# Recognizing a Helical Face of the Ureibacillus DUF5388 Protein

A surface that mixes hydrocarbon with charge sets a double problem: a partner must cover the nonpolar side chains while leaving nearby charges either solvated or paired. The DUF5388 domain-containing protein from Ureibacillus presented such a site, with leucine, methionine and aromatic rings lying among lysines and glutamates.

Target sequence: MKIINKNTIEENTERKNWKKFFNQQEKIPNREITTLRVNQNTHKKIKALVETVKANSTNSLIELMICEFLKLLTEEEKEKYNDFYKHYIEKEKD

Starting minibinder, 64 residues: MSEEEERAIAALLDFLADFLYFLLTGDDSDETIRAIERTADEFGEEIGDPELAERAKEIFRSFL

Folding the sequences together gives this model.
């Protein structure tokens, strides 16, 4: 029987950071709602994650997923993302 | 939004959900690894960019 060393990082620190993220998302006044079509299996994954991390909503979980992935990109990739995001914001204001 | 864009976004969300599950739980089982790599490959296929799929898998593998 092998005993795995459990002196790795405590998960509560990461969970507290995500709780702060969800609280900040509640303060953003975004009242415009749209829909995205995902297959049922993807939707079930998202619902399970909402319950697991105690997200305030599916929207806030999706925001967390985007934010966490963006942290892993290079600065050039982040800049591309920002350029595309600005484009879509301008398009909707028209 | 075009149907192509909707499929690409849906594939991306599928990958991100699996990746977030891994980040949250640390589950590095073969089943989890295969799911992440499959969803990354599907996303690359949907956008016609297999190099992006490889980049996503490279990012994921850096945590293993």
């Amino acid at each position: 029987m092998k005993i795995i060393n459990k002196n790795t990082i405590e998960e509560n620190t990461e969970r507290k950071n995500w709780k702060k993220f969800f609280n900040q998302q509640e303060k953003i006044p975004n009242r415009e709602i749209t829909t995205l079509r995902v297959n049922q299996n993807t939707h079930k994954k998202i619902k399970a994650l909402v319950e697991t991390v105690k997200a305030n909503s599916t929207n806030s979980l999706i925001e967390l997923m985007i934010c966490e992935f963006l942290k892993l990109l290079t600065e050039e990739e982040k800049e591309k993302y920002n350029d595309f995001y600005k484009h879509y914001i301008e398009k909707e204001k028209d | 939004m075009s149907e192509e864009e909707e499929r690409a976004i849906a594939a991306l969300l599928d990958f991100l959900a699996d990746f977030l599950y891994f980040l949250l739980t640390g589950d590095d089982s073969d089943e989890t690894i295969r799911a992440i790599e499959r969803t990354a490959d599907e996303f690359g296929e949907e956008i016609g960019d297999p190099e992006l799929a490889e980049r996503a898998k490279e990012i994921f593998r850096s945590f293993l």

All structures and binding outcomes here were predictions, with no experimental measurements behind them.

The binder initially engaged mainly through helix 1. Its L16 and L20 lay against target M65, while its D14 and D18 formed salt bridges with target K45. Each mutant was made from, and compared with, the working design, meaning the best binder so far.

## 1. Positions 18 and 21

After replacement of D to V at position 18 and Y to K at position 21, predicted binding was worse than that of the starting design. In helix 1, D18 had paired with target K45, while Y21 had grazed target L49. The mutant could not be placed reliably. Removing an acid and adding a base near a target lysine was plausibly unfavorable, though the two effects were not separated. Neither replacement was kept.

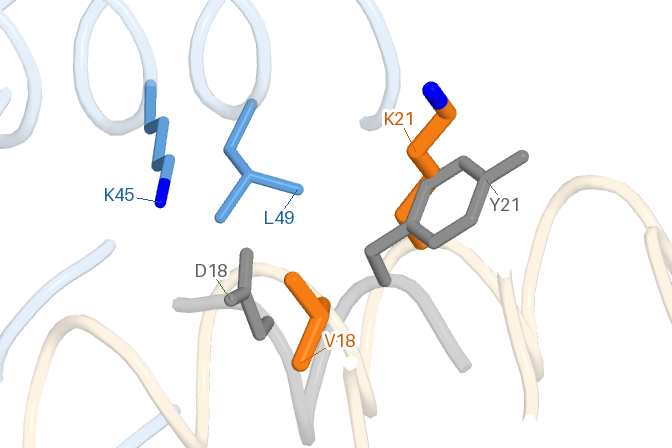
D to V at position 18 and Y to K at position 21 beside target K45 and L49, with old side chains gray, new ones orange and target residues blue. Dashes in these pictures mark polar contacts in a single prediction; the text counts only contacts that most of the models share.

## 2. Positions 19 and 59

With F to Y at position 19 and I to K at position 59, computed binding strength seemed higher. Both original residues had rested against target F69 and L72. Now Y19, in helix 1, only brushed target L72, while K59, in helix 3, still leaned on it, as lysine's long hydrocarbon stem allows.

The binder shifted, bringing its L12 onto target F69 and its L20 onto target L64 and E68, while its F15 and F63 lost their packing. The new seating may have explained the gain. Both replacements entered the working design.

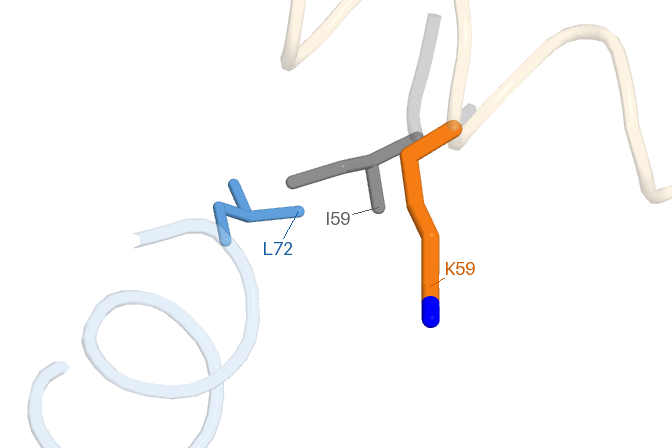
I to K at position 59 beside target L72, with the old binder superimposed on the new pose.

## 3. Position 56

Modelling suggested that A to I at position 56 made little difference to recognition. In helix 3, A56 had skimmed target L72; the larger isoleucine reached target F69, and binder Y19 settled against target L72. Binder L52, however, lost contact with target F69 and L73, so nonpolar packing was apparently just redistributed. The working design stayed unchanged.

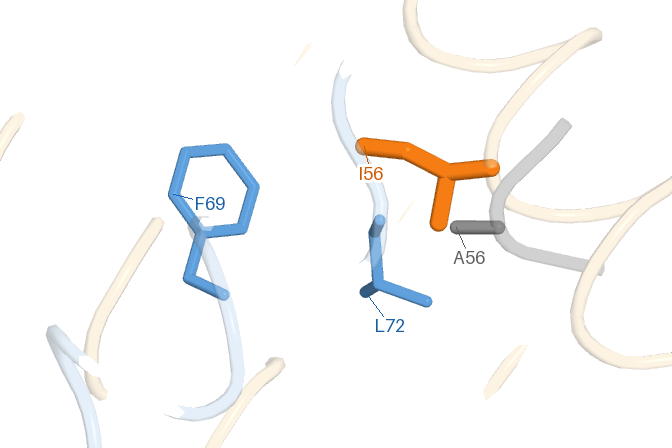
A to I at position 56 beside target F69 and L72.

## 4. Position 24

After L to A at position 24, predicted binding was better than that of the working design. Late in helix 1, leucine had touched target W18, T52 and V53, whereas alanine retained only the tryptophan. Lost contacts did not explain an improvement, although a methyl group may have fitted more easily against the broad indole ring. The replacement was kept.

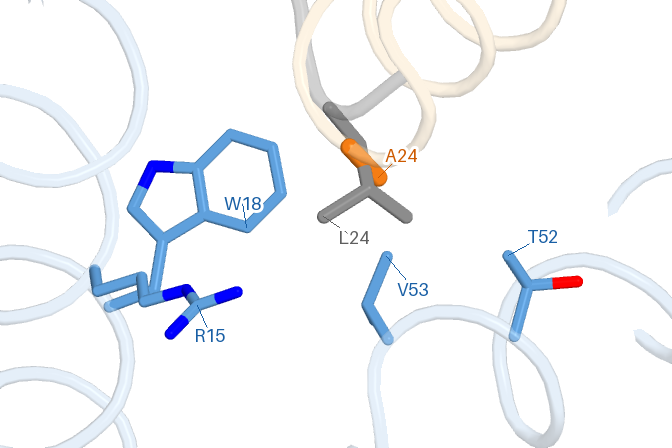
L to A at position 24 among target R15, W18, T52 and V53.

## 5. Positions 20 and 56

With L to E at position 20 and A to V at position 56, computed binding strength seemed far lower. Binder L20 had been surrounded by target W18, L49, L64, M65 and E68, while A56 had made only glancing contact. No dependable complex emerged. The likelier cause, though not isolated, was the glutamate, which would have had to shed water in a largely nonpolar site beside another acid. Both replacements were dropped.

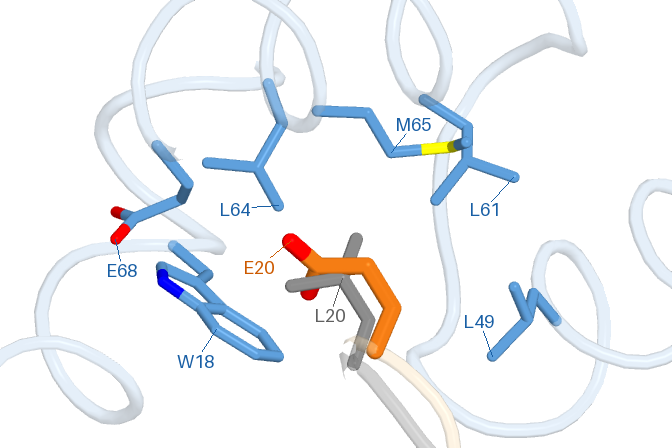
L to E at position 20 among target W18, L49, L61, L64, M65 and E68.

## 6. Positions 15 and 26

Modelling suggested that F to V at position 15 with G to W at position 26 greatly hindered recognition. F15, in helix 1, had lightly touched target L72, and the loop residue G26 had no regular partner. These sparse contacts did not explain the loss, and the mutant's placement was uncertain. Removing one ring and inserting another may have disturbed the binder's own shape. The mutant was set aside.

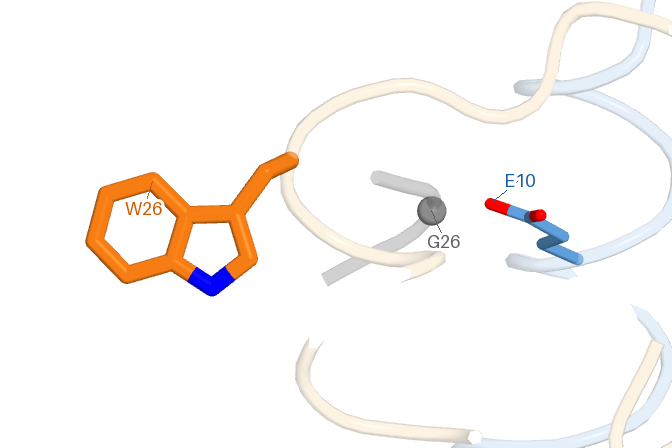
G to W at position 26 near target E10, with the mutant superimposed on the earlier pose.

## 7. Positions 26 and 56

After G to V at position 26 and A to I at position 56, predicted binding surpassed that of the working design. Valine gave the loop a compact side chain that met target K6 and E11. I56 sat more firmly against target L72 than alanine had, and binder L23 gained contact with target E68. The neutral result of mutant 3 hinted that valine mattered, but it was not tested alone. Both replacements were carried forward.

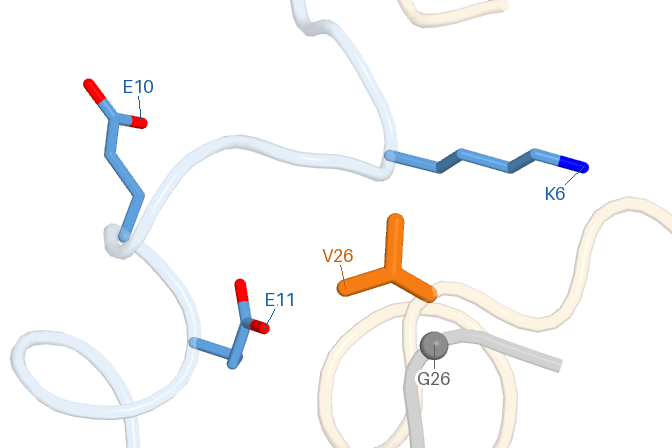
G to V at position 26 beside target K6, E10 and E11.

## 8. Positions 16 and 23

With L to Y at position 16 and L to R at position 23, computed binding strength seemed much lower. In helix 1, L16 had nestled against target M65 and F69, and L23 against target W18 and E68. No trustworthy arrangement was found for the mutant. Either larger, more polar side chain might have been hard to accommodate on this mostly hydrophobic surface. Both leucines stayed.

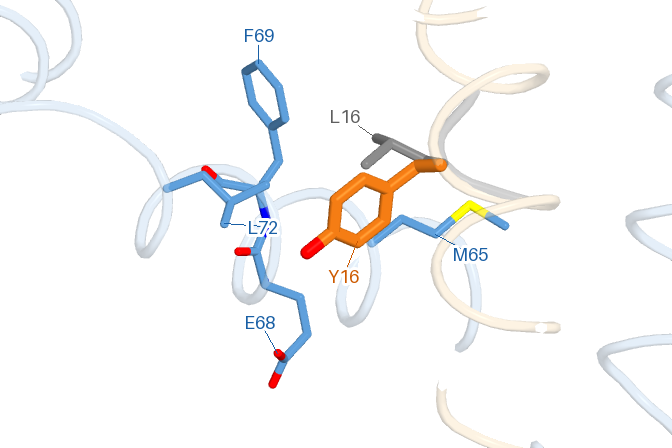
L to Y at position 16 among target M65, E68, F69 and L72.

## 9. Positions 24 and 26

Modelling suggested that A to N at position 24 with V to G at position 26 hindered recognition. N24 kept alanine's contact with target W18, reached target V53 and hydrogen-bonded to the backbone of target K16. Glycine gave up valine's contacts with target K6 and E11, merely grazing target M1. The new hydrogen bond perhaps failed to repay the lost loop packing or the cost of desolvating an amide. The working design stood.

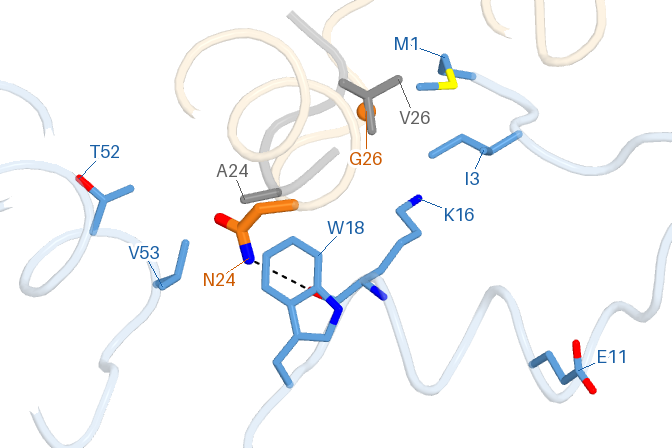
A to N at position 24 and V to G at position 26, with target residues including M1, E11, K16, W18 and V53.

## 10. Positions 56 and 63

After I to A at position 56 and F to K at position 63, predicted binding was far worse than that of the working design. In helix 3, I56 had contacted target L72, while F63 had no lasting hold on the target. The mutant had no well-defined binding geometry. Alanine had been tolerated at position 56 earlier, which cast suspicion on the lysine or the combination, but the contacts offered no mechanism. Neither replacement was retained.

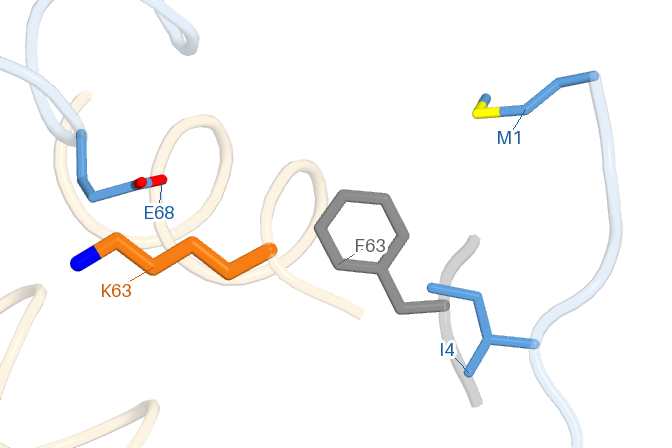
F to K at position 63 near target M1, I4 and E68, with the mutant superimposed on the earlier pose.

## 11. Positions 52 and 63

With L to M at position 52 and F to Q at position 63, computed binding strength seemed higher. In helix 3, L52 had only brushed target L73 and E77; the more flexible methionine lay against that glutamate. Q63, like its predecessor, found no regular partner.

Elsewhere, binder D14 gained packing against target T42, binder T25 met target I4, and the backbone of binder A24 hydrogen-bonded to target N12. The benefit may therefore have been spread across the interface, and neither replacement could be credited alone. Both were adopted.

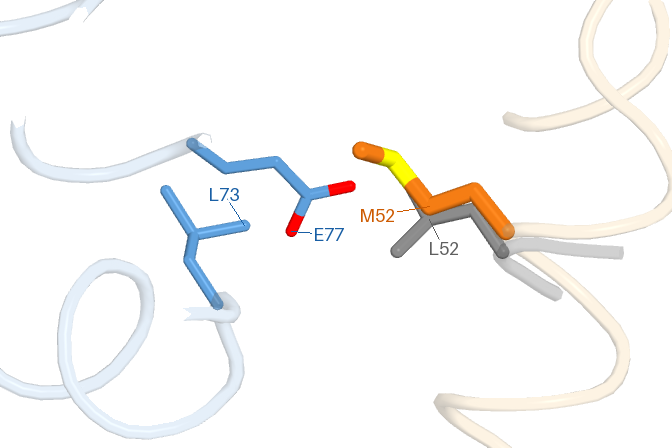
L to M at position 52 beside target L73 and E77.

## 12. Positions 17 and 33

Modelling suggested that A to I at position 17 with I to V at position 33 impaired recognition. In helix 1, A17 had touched target K45, and isoleucine also reached target L49. Position 33, in helix 2, made no consistent target contact in either form. The binder shifted, its D14 lost the hydrogen bond to target T42, and its D18 lost the salt bridge to target K45. These losses seemingly outweighed new contacts, including a backbone hydrogen bond between binder L23 and target K16. The mutant was discarded.

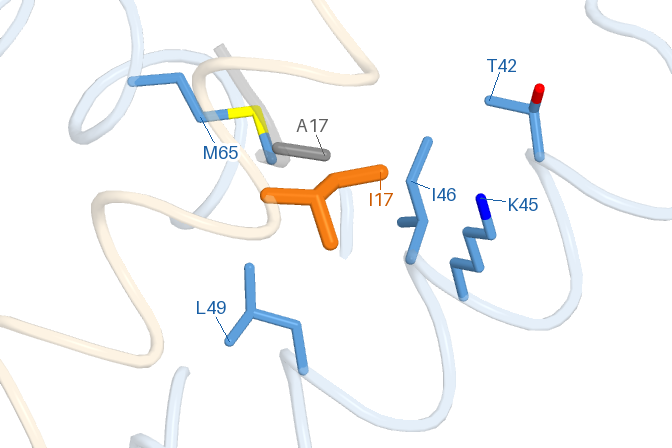
A to I at position 17 among target T42, K45, I46, L49 and M65.

## 13. Position 17

After A to I at position 17 alone, predicted binding was worse than that of the working design. Isoleucine again added contact with target L49, and binder D14 and D18 lost the same hydrogen bond and salt bridge. This replacement was thus sufficient for those losses, probably because its branched bulk held the neighboring acids away from their partners. Alanine stayed.

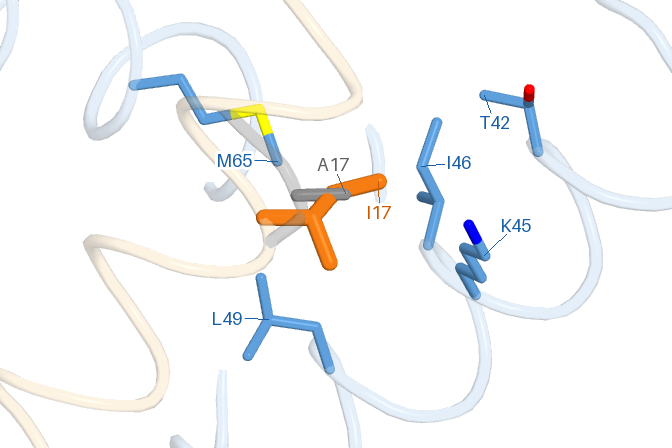
A to I at position 17 beside target T42, K45, I46, L49 and M65.

## 14. Positions 17 and 43

With A to I at position 17 and F to Y at position 43, computed binding strength seemed lower. In a shifted complex, I17 extended beyond target K45 to target I46 and L49, while Y43, in helix 2, preserved phenylalanine's contact with target F69. The same polar links from binder D14 and D18 broke, and broader nonpolar contact apparently did not compensate. Neither replacement was kept.

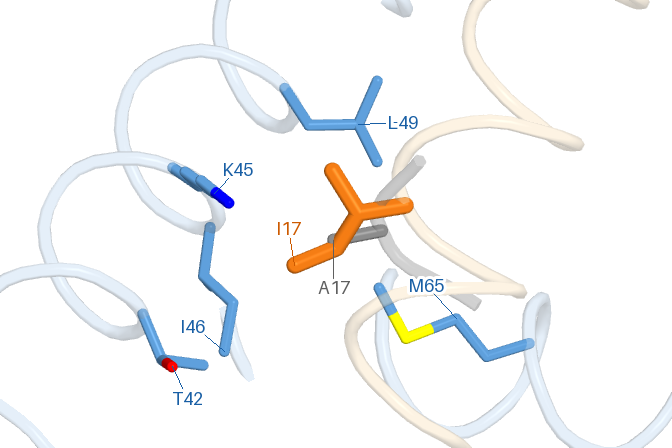
A to I at position 17 with target T42, K45, I46, L49 and M65.

## 15. Positions 17 and 40

Modelling suggested that A to I at position 17 with A to L at position 40 severely hindered recognition. Binder A17 had adjoined target K45, whereas A40, in helix 2, had no persistent target contact. No credible complex resulted. The loss exceeded that from I17 alone, so leucine may have added crowding within the binder. Both alanines remained.

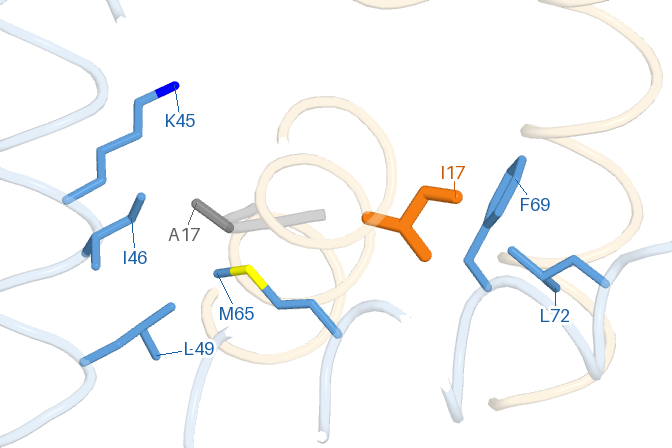
A to I at position 17 near target K45, I46, L49, M65, F69 and L72, with the mutant superimposed on the earlier pose.

## 16. Position 43

After F to Y at position 43, predicted binding fell below that of the working design. Phenylalanine had rested against target F69, which tyrosine scarcely reached. Binder A24 also lost its backbone hydrogen bond to target N12, and binder T25 parted from target I4 and I9. The added hydroxyl may have suited its nonpolar surroundings poorly, even though the ring contact had survived in mutant 14. Phenylalanine was retained.

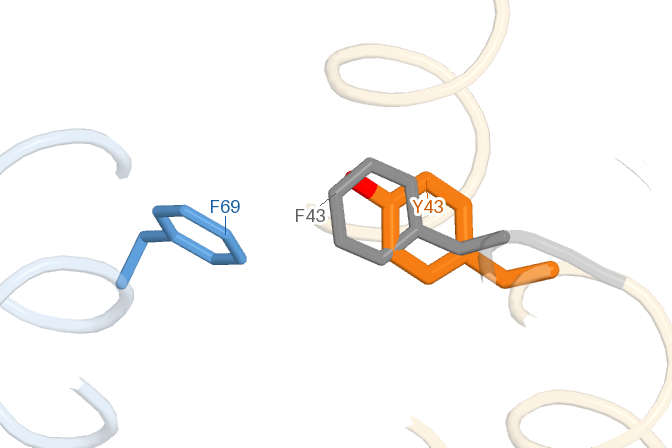
F to Y at position 43 beside target F69, with the old binder superimposed on the new pose.

## 17. Positions 14 and 23

With D to H at position 14 and L to F at position 23, computed binding strength seemed far lower. Binder D14 had hydrogen-bonded to target T42 and paired with target K45; histidine, lacking the negative charge, simply lay against that lysine. F23 exchanged leucine's packing against target W18 and E68 for faint contact with target E11 and W18. The binder moved, and its L20 separated from target L64. Either replacement could have unseated helix 1, and both were rejected.

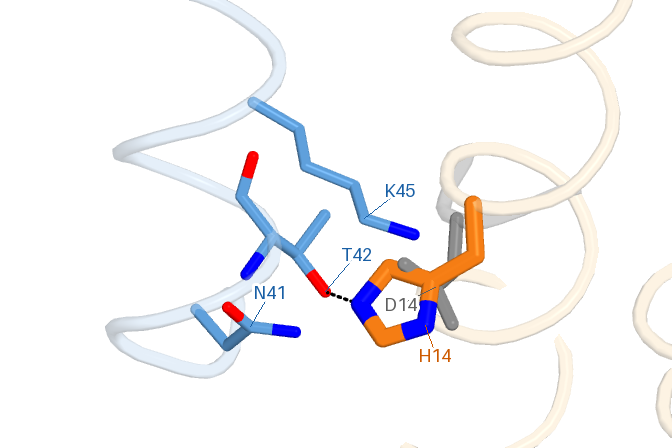
D to H at position 14 beside target N41, T42 and K45.

## What the target favored

The best design was mutant 11: MSEEEERAIAALLDFLADYLYFLATVDDSDETIRAIERTADEFGEEIGDPEMAERIKEKFRSQL

It differed from the start by carrying Y19, A24, V26, M52, I56, K59 and Q63. Its predicted binding was far better, and its interface was modelled with confidence.

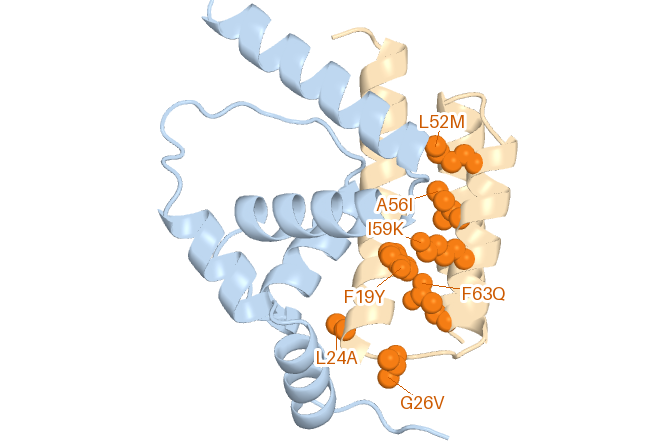
The final complex, with the target pale blue, the binder pale orange and side chains that differ from the start as orange spheres.

The predictions favored a nonpolar face on helix 1, with binder L12, L16, L20 and L23 covering target W18, L64, M65 and F69, supported by phenylalanine at binder position 43. Complementary charges bordered this face: binder D14 and D18 paired with target K45, binder E6 with target R37, and binder R55 with target E77. Alanine was preferred over isoleucine at position 17 and over leucine at position 24. Valine in the loop at 26, tyrosine at 19 and flexible side chains at 52 and 59 accompanied predicted gains, though only in paired replacements.

The predictions argued against bulk at position 17 and a hydroxyl on the ring at 43. Less directly, paired replacements warned against charged or bulkier residues at 16, 20 and 23, and against removing the acids at 14 and 18. Extra hydrophobic contact was not favored when it cost the polar links to target T42 and K45.